# Swapping residues in a nanobody against a DUF5615 protein

The target is a bacterial DUF5615 domain-containing protein.

Target sequence: MKIRFQADADLRRPIVTGLKRRESAIDFRTAQEAGLAGLDDLMVLGIAADEERLLVSHDVNTMPEHFARFIETRTSAGVILISQQLSYRDAIEGLLRVWITTEAEDWRNILSFLPR

Starting nanobody, numbered sequentially along the chain: QVQLQESGGGLVQAGGSLRLSCAASGSLTGVLRMGWYRQAPGKQRELVAAIGKSGMLVYANSVKGRFTISRDNAANTVYLQMNSLKPEDTAVYYCNVLKGRGPTPDEDYWGQGTQVTVSS

Predicted complex (target, then binder):
């Protein structure tokens, strides 16, 4: 199955809009659409898991610990962490390559950083 | 394909309680999440509470400990019990259902909204 993405509330919007413009077939749900503002990481992970979406976030510092706890009891569709310092272009290219070269099933209980 | 009817809004004094109901009808297969959003004048619509398909309960931090979401599957009805209401809870409250539809994007369904006004 193709990857379906979920943007965390902290993900910079040009990454979402830029990726969808590069490939209109990509399903990328915004944080606004999912109501993620103000929710803690375990709730965000739960929403993404229930909706079978790979979470994309800038929360490189705290998400790894929360993810490790989450997958003790729940199956995640995966997490990709992107540094705030990575350019929009490089973030978009990295996500596009992930979408093209991997399947949603490859990301089950996987957390990875961009760049990889 | 999903129709949502909210009820239970109204005017209440601060510290009071209200119970919102949302009756869902139509095709309810593929539901990923059901819940409540609210929108105050001049603000963006925000999530208040939801129940995911796993049964996980989600609450906005501003309502934790005061609001309780529940679902009656036999009646296809979602409830929001709102206790210890504050003037900042004043908003239009919308029932929401999110459905998955396979290869197409997920689809949100919304009720018409019910006004909740909390006076000081």
């Amino acid at each position: 199955m193709k990857i379906r993405f979920q943007a965390d509330a902290d993900l910079r919007r040009p990454i979402v809009t830029g990726l969808k413009r590069r490939e209109s077939a990509i399903d990328f749900r915004t944080a606004q659409e999912a109501g993620l503002a103000g929710l803690d990481d375990l709730m965000v992970l739960g929403i993404a898991a229930d909706e079978e979406r790979l979470l994309v976030s800038h929360d490189v510092n705290t998400m790894p610990e929360h993810f490790a706890r989450f997958i003790e009891t729940r199956t995640s569709a995966g997490v990709i962490l992107i540094s705030q310092q990575l350019s929009y272009r490089d973030a978009i290219e990295g996500l596009l390559r992930v979408w093209i070269t991997t399947e949603a099933e490859d990301w089950r209980n996987i957390l990875s950083f961009l760049p990889r | 394909q999903v129709q949502l009817q909210e009820s239970g809004g109204g005017l209440v004094q601060a510290g009071g309680s209200l119970r919102l109901s949302c009756a869902a009808s139509g095709s309810l297969t593929g539901v990923l999440r059901m819940g409540w959003y609210r929108q105050a004048p001049g603000k963006q619509r925000e999530l208040v509470a939801a129940i995911g398909k796993s049964g996980m309960l989600v609450y906005a931090n501003s309502v934790k400990g005061r609001f309780t979401i529940s679902r009656d599957n036999a009646a296809n009805t979602v409830y929001l019990q709102m206790n210890s209401l504050k003037p900042e809870d004043t908003a239009v409250y919308y029932c929401n259902v999110l459905k998955g539809r396979g290869p197409t994007p997920d689809e949100d369904y919304w009720g018409q909204g019910t006004q909740v006004t909390v006076s000081s």

Every structure and outcome here is computed rather than measured.

## Gly52Tyr/Ser54His/Met56Thr

In the binder's CDR2, Gly52 grazes target Asp50, Ser54 hydrogen-bonds to it, and Met56 rests on target Gly46. Is Gly52Tyr/Ser54His/Met56Thr likely to strengthen binding?

No, predicted binding is far weaker, and the starting design remains the running best. No reliable complex emerges. Larger rings may crowd the loop, but the three swaps cannot be judged separately.

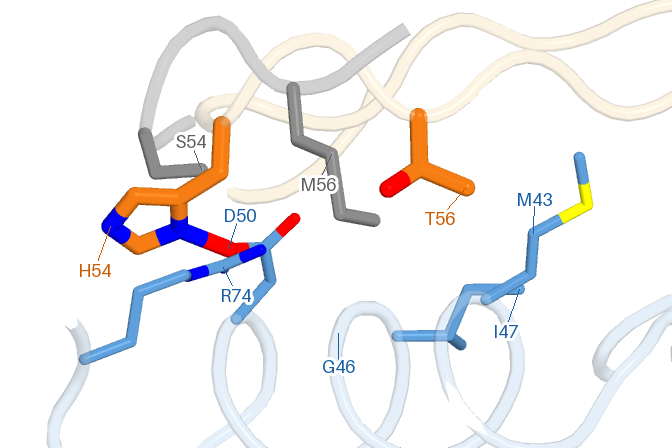
Met56Thr and Ser54His, with old side chains gray, new ones orange, and target residues including Gly46 and Asp50 blue. These views use one predicted model apiece and draw its polar contacts as dashes; the description keeps to bonds found in a majority of the models.

## Gly52Leu

Binder Gly52 has no side chain and only brushes target Asp50. Does the Gly52Leu mutant lose or gain affinity?

It gains predicted affinity and becomes the running best. Leu52 lies against Gly46, Ile47 and Asp50 on a target helix, probably filling the space beside Gly46 with nonpolar surface. Binder Arg33, Leu47 and Lys53 add contacts with target Ala34, Leu39 and Asp50 respectively, while binder Tyr37 loses its hydrogen bond to the backbone of target Glu33.

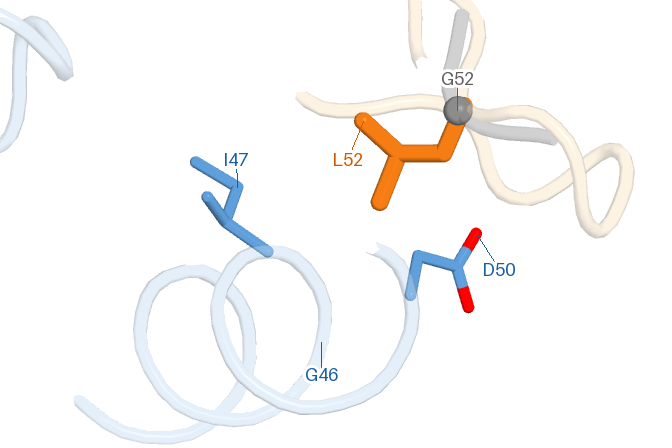
Gly52Leu beside target Gly46, Ile47 and Asp50.

## Leu52Ile/Pro105Leu/Asp106Asn

Binder Leu52 sits on that helix. In CDR3, Pro105 has no lasting contact, while Asp106 forms salt bridges with target Arg4 and Arg53. Does Leu52Ile/Pro105Leu/Asp106Asn make the binder less effective?

Yes, far less by prediction, with no dependable binding position. Neutralizing Asp106 or reshaping position 52 could be responsible, as could loosening CDR3 by removing its proline.

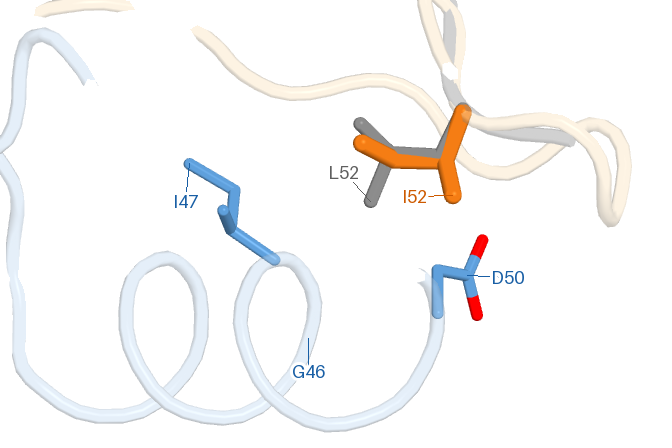
Leu52Ile laid onto the earlier pose, with target Gly46, Ile47 and Asp50.

## Leu98Phe

Leu98, in the binder's CDR3, leans on target Arg29 and Glu51. Is Leu98Phe likely to tighten binding?

No, it is predicted to be about neutral, so leucine stays. The ring touches the same partners, but binder Arg33 loses its packing against target Ala34 and its salt bridge to target Glu51, and binder Lys53 loses its bridge to target Glu52. Any benefit of the larger ring may be offset by those losses.

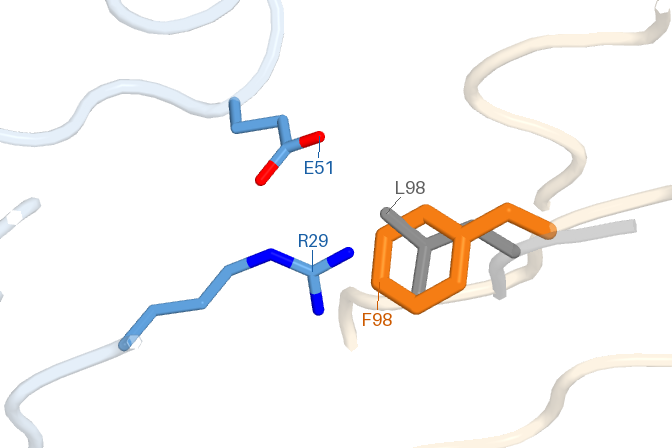
Leu98Phe with target Arg29 and Glu51.

## Leu52Val

Binder Leu52 covers target Gly46, Ile47 and Asp50, and valine is also hydrophobic. Does Leu52Val lose or gain affinity against the running best?

It loses heavily in the prediction, and the binder cannot be placed with confidence. Valine is shorter and branches right beside the backbone. Since glycine is tolerated here, awkward branching is a likelier cause than lost reach alone.

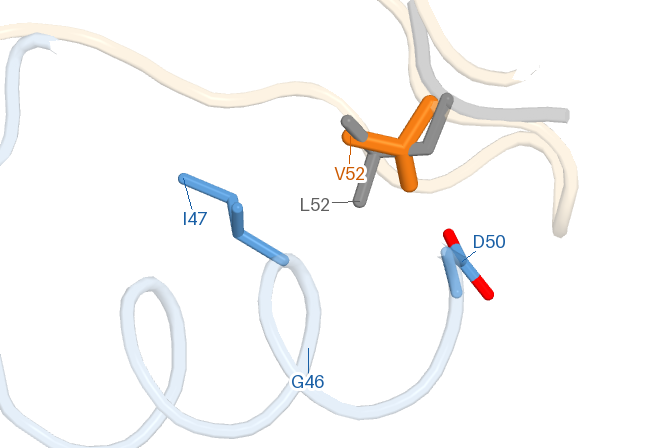
Leu52Val near target Gly46, Ile47 and Asp50.

## Val58Leu

Val58, in the binder's CDR2, nestles against a hydrophobic patch of target Leu39, Met43 and Ile47. Does Val58Leu impair binding?

Yes, modelled binding is far worse, and no convincing arrangement is found. The fit may be too snug for a longer side chain, however suitable its chemistry.

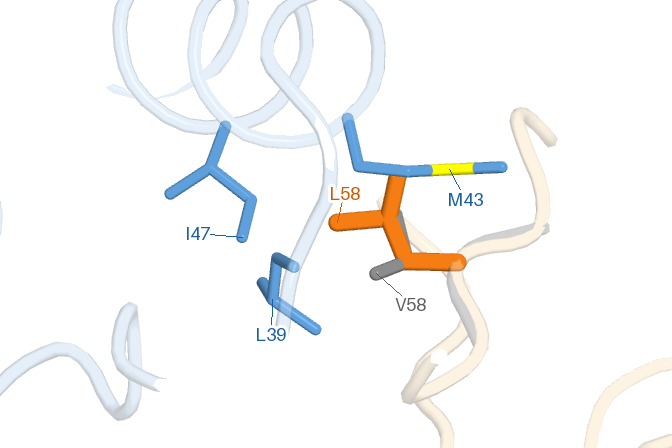
Val58Leu laid onto the earlier pose, with target Leu39, Met43 and Ile47.

## Leu52Ile/Leu57Pro/Leu98Ile

Binder Leu52 meets the target helix, binder Leu57 skims target Met43, and binder Leu98 touches target Arg29 and Glu51. Is Leu52Ile/Leu57Pro/Leu98Ile likely to strengthen binding?

No, it is predicted to weaken binding greatly, leaving no trustworthy complex. Isoleucine shares valine's early branch, which may not suit position 52, and proline could distort the CDR2 backbone. Neither explanation is isolated here.

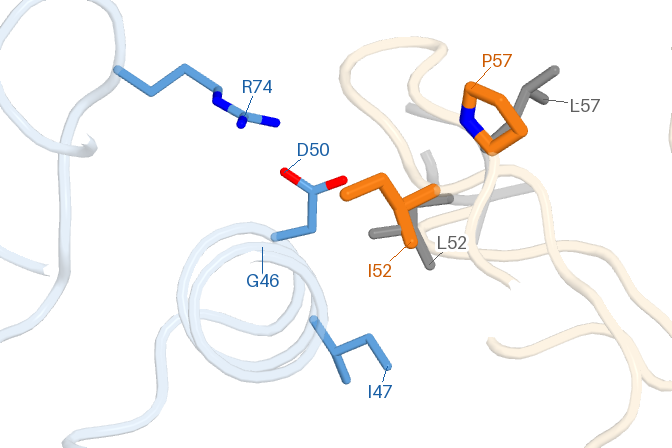
Leu52Ile and Leu57Pro with target Gly46, Ile47, Asp50 and Arg74.

## Arg33Asn

Arg33, in the binder's CDR1, forms a salt bridge with target Glu51, lies against target Ala34 and hydrogen-bonds to its backbone. It also sits near the like charge of target Arg29. Does Arg33Asn lose or gain affinity?

It loses predicted affinity. The nanobody docks differently, with Asn33 hydrogen-bonding to target Thr101. Arginine's reach and charge seem to help hold the original orientation, outweighing any repulsion.

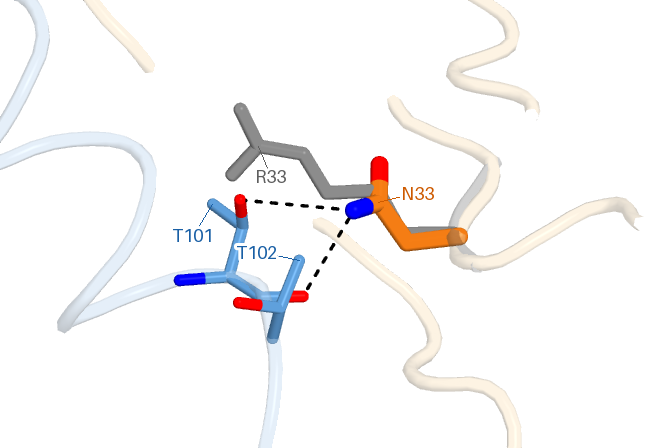
Arg33Asn near target Thr101 and Thr102, with the old binder laid onto the new pose.

## Leu32Tyr/Ser54Tyr/Val58Ile

Binder Leu32, in CDR1, touches target Glu51. Binder Ser54 hydrogen-bonds to target Asp50 through both backbone and side chain, and binder Val58 occupies the hydrophobic patch. Does Leu32Tyr/Ser54Tyr/Val58Ile make the binder less effective?

Yes, computed binding is much poorer, with no well-defined placement. Every swap adds bulk, so crowding is plausible, though its location is uncertain.

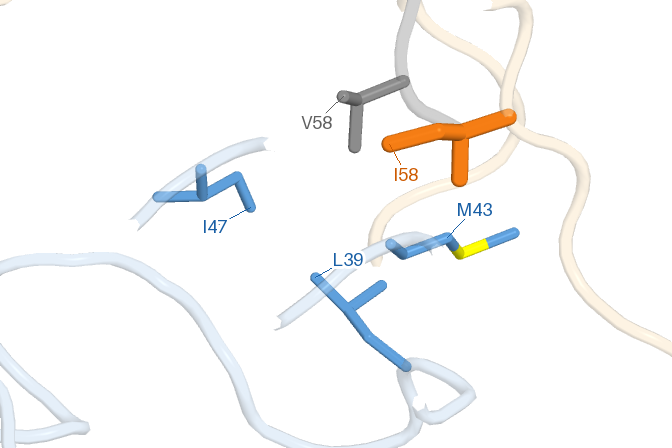
Val58Ile with target Leu39, Met43 and Ile47.

## Tyr59Trp

Tyr59, in the binder's CDR2, makes only glancing contact with target Leu39 and Met43. Is Tyr59Trp likely to strengthen binding?

Yes, predicted binding improves, and Trp59 joins Leu52 in the running best. The broader ring settles on target Met43, probably burying more of that nonpolar side chain. Target Asp40 gains a hydrogen bond from binder Asn61 but loses its salt bridge with binder Lys64, and binder Val58 no longer presses on target Leu39.

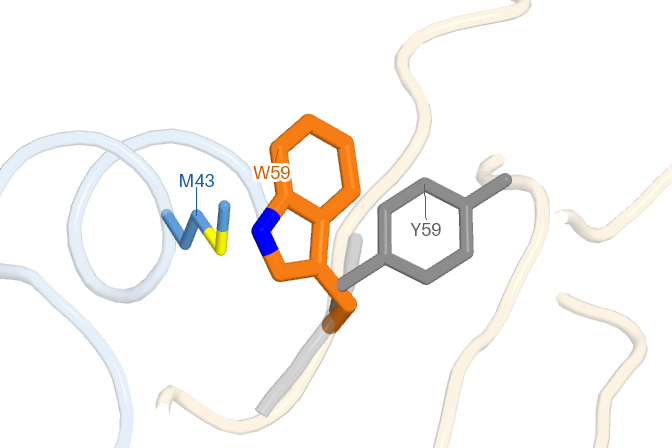
Tyr59Trp beside target Met43.

## Gly30Asn/Thr104Ala/Glu107Ile

Binder Gly30 in CDR1, and Thr104 and Glu107 in CDR3, make no consistent contact with the target. Does Gly30Asn/Thr104Ala/Glu107Ile lose or gain affinity?

It gains modelled affinity, and all three swaps enter the running best. The new residues make no consistent contact either, although the binder's framework Gln44 now meets target Gln32. The contacts do not clearly explain the gain, and no single swap can take the credit.

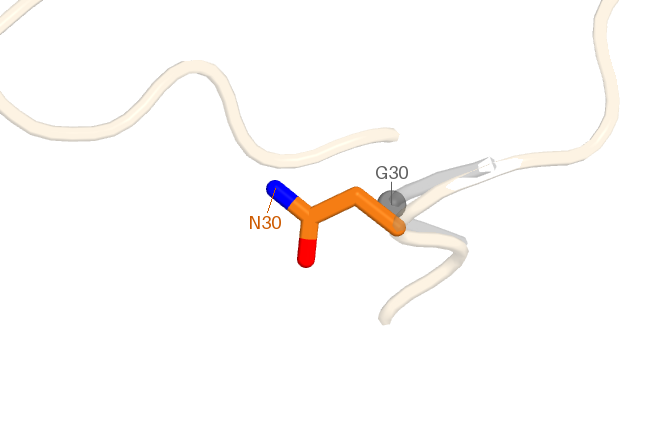
Gly30Asn, with no target residue close enough to be drawn.

## Arg33Lys/Pro105Val/Asp106Gln

Binder Arg33 engages target Ala34 and Glu51, and binder Pro105 now brushes target Asp27. Binder Asp106 pairs with target Arg4 and Arg53, near the like-charged Glu51. Does Arg33Lys/Pro105Val/Asp106Gln impair binding?

Yes, predicted binding is weaker. Lys33 keeps the salt bridge and hydrogen bond but not the packing against Ala34, and Val105 finds no regular partner. Gln106 hydrogen-bonds to target Arg53 and the Glu51 backbone. Binder Pro103 gains a backbone hydrogen bond to target Arg4, while binder Leu32 leaves target Glu51. The new hydrogen bonds may not repay the lost salt bridges and packing.

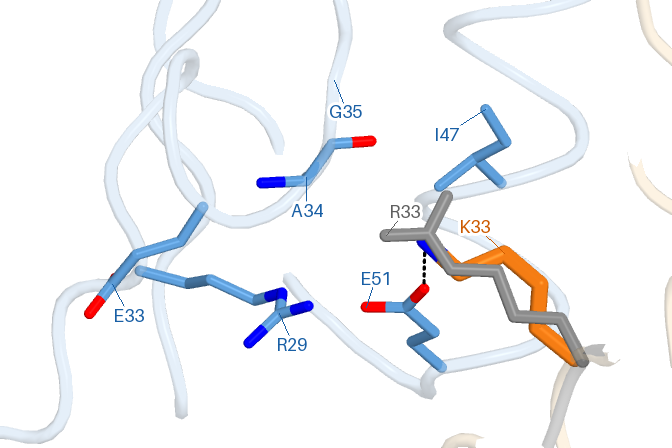
Arg33Lys among target residues including Arg29, Ala34 and Glu51.

## Leu52Tyr

Binder Leu52 still rests on target Gly46, Ile47 and Asp50. Is Leu52Tyr likely to strengthen binding?

No, binding is expected to be far weaker, and no reliable complex appears. A long, rigid ring probably exceeds the space that leucine fills.

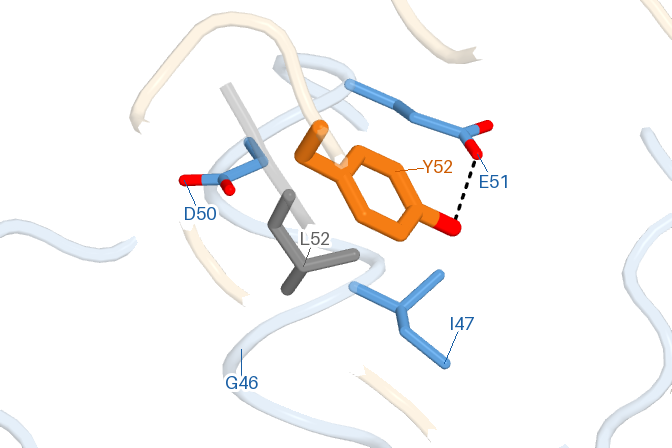
Leu52Tyr with target Gly46, Ile47, Asp50 and Glu51.

## Leu52Tyr/Leu57Asp/Asp108Asn

Binder Leu52 lies on the target helix and binder Leu57 grazes target Met43, while Asp108 in CDR3 forms a salt bridge with target Arg29. Does Leu52Tyr/Leu57Asp/Asp108Asn lose or gain affinity?

Predicted affinity falls steeply, with no credible docking. Leu52Tyr does that by itself, so this mutant says little about the other two swaps.

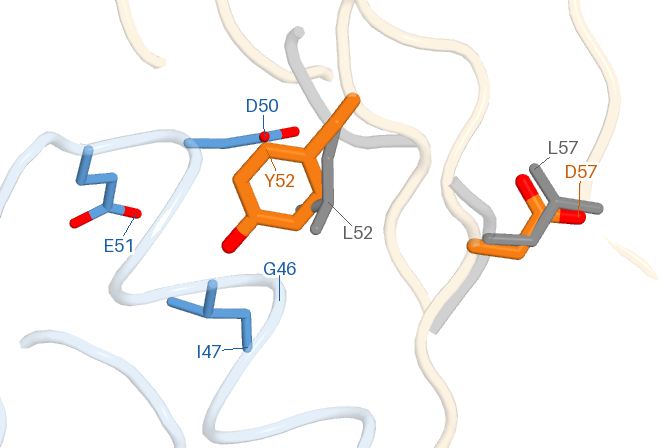
Leu52Tyr and Leu57Asp laid onto the earlier pose, with target Gly46, Ile47, Asp50 and Glu51.

## Asp108Asn

Binder Asp108 pairs with target Arg29, and asparagine offers nearly the same shape without the charge. Does Asp108Asn alone make the binder less effective?

Yes, far less in the prediction. Asn108 scarcely contacts target Arg29, which pairs with binder Asp106 instead, and binder Gln44 parts from target Gln32. The negative charge at position 108 appears to matter, and a nearby aspartate seems a poor substitute.

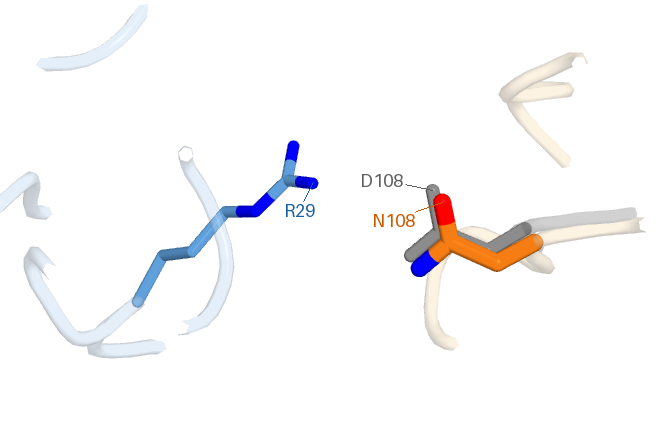
Asp108Asn beside target Arg29.

## Val58Asn

Binder Val58 sits against target Met43 and Ile47. Is Val58Asn likely to tighten binding?

No, computed binding is much weaker, and the binder's position becomes uncertain. A polar amide would probably shed water here without finding hydrogen-bond partners among those nonpolar side chains.

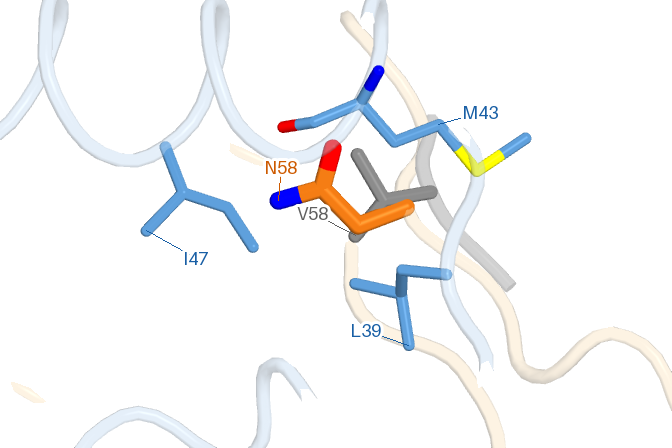
Val58Asn laid onto the earlier pose, with target Leu39, Met43 and Ile47.

## Leu52Ser/Lys53Gln/Ser54Tyr

Binder Leu52 covers the target helix, binder Lys53 and Ser54 hydrogen-bond to target Asp50, and Lys53 also bridges to target Glu52. Does Leu52Ser/Lys53Gln/Ser54Tyr lose or gain affinity?

It loses a great deal of predicted affinity. Ser52 touches and hydrogen-bonds to Asp50, but Gln53 only skims it and Tyr54 merely leans on it. Binder Met56 gains contact with target Ile47, while binder Leu32, Arg33 and Gln44 all lose packing. The combined loss of leucine's cover, the salt bridge and the original hydrogen bonds is the likely cause.

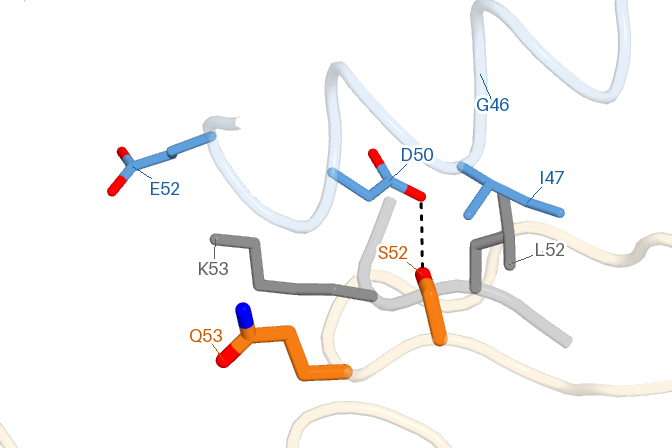
Leu52Ser and Lys53Gln with target Gly46, Ile47, Asp50 and Glu52.

## The resulting design

The overall best carries Gly30Asn/Gly52Leu/Tyr59Trp/Thr104Ala/Glu107Ile. It is predicted to bind far better than the starting design, with a confidently modelled interface.

Final sequence: QVQLQESGGGLVQAGGSLRLSCAASGSLTNVLRMGWYRQAPGKQRELVAAILKSGMLVWANSVKGRFTISRDNAANTVYLQMNSLKPEDTAVYYCNVLKGRGPAPDIDYWGQGTQVTVSS

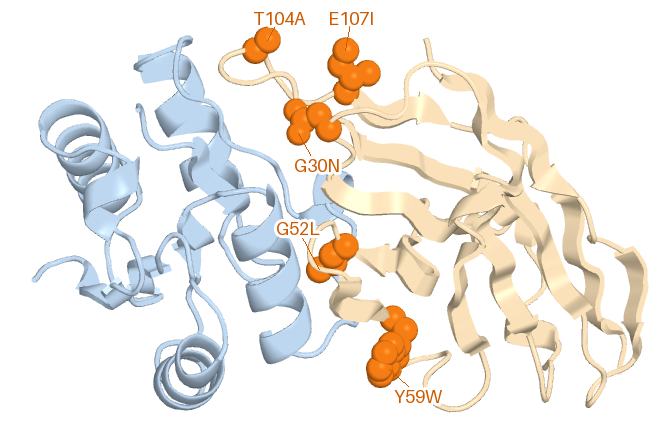
The whole final complex, with the target pale blue, the binder pale orange, and side chains that differ from the start as orange spheres.

## What does this target want from a binder?

The predictions favor closely fitted hydrophobic side chains in CDR2: leucine at binder position 52 against target Gly46, Ile47 and Asp50, valine at 58 against target Met43 and Ile47, and tryptophan at 59 on target Met43.

Around that core, they favor complementary charges and hydrogen bonds. Binder Arg33 pairs with target Glu51, and binder Asp108 with target Arg29, each supported by a single swap. Binder Lys53 and Ser54 at target Asp50 and Glu52, and binder Asp106 at target Arg4 and Arg53, also look worth keeping, though that evidence comes only from combined swaps.

In the binder, the predictions argue against valine or tyrosine at 52, and possibly isoleucine, against leucine or asparagine at 58, and against removing the charge at 33 or 108. Phenylalanine at 98 brings no predicted gain. On this surface, a hydrophobic side chain seems to help only when its shape fits too.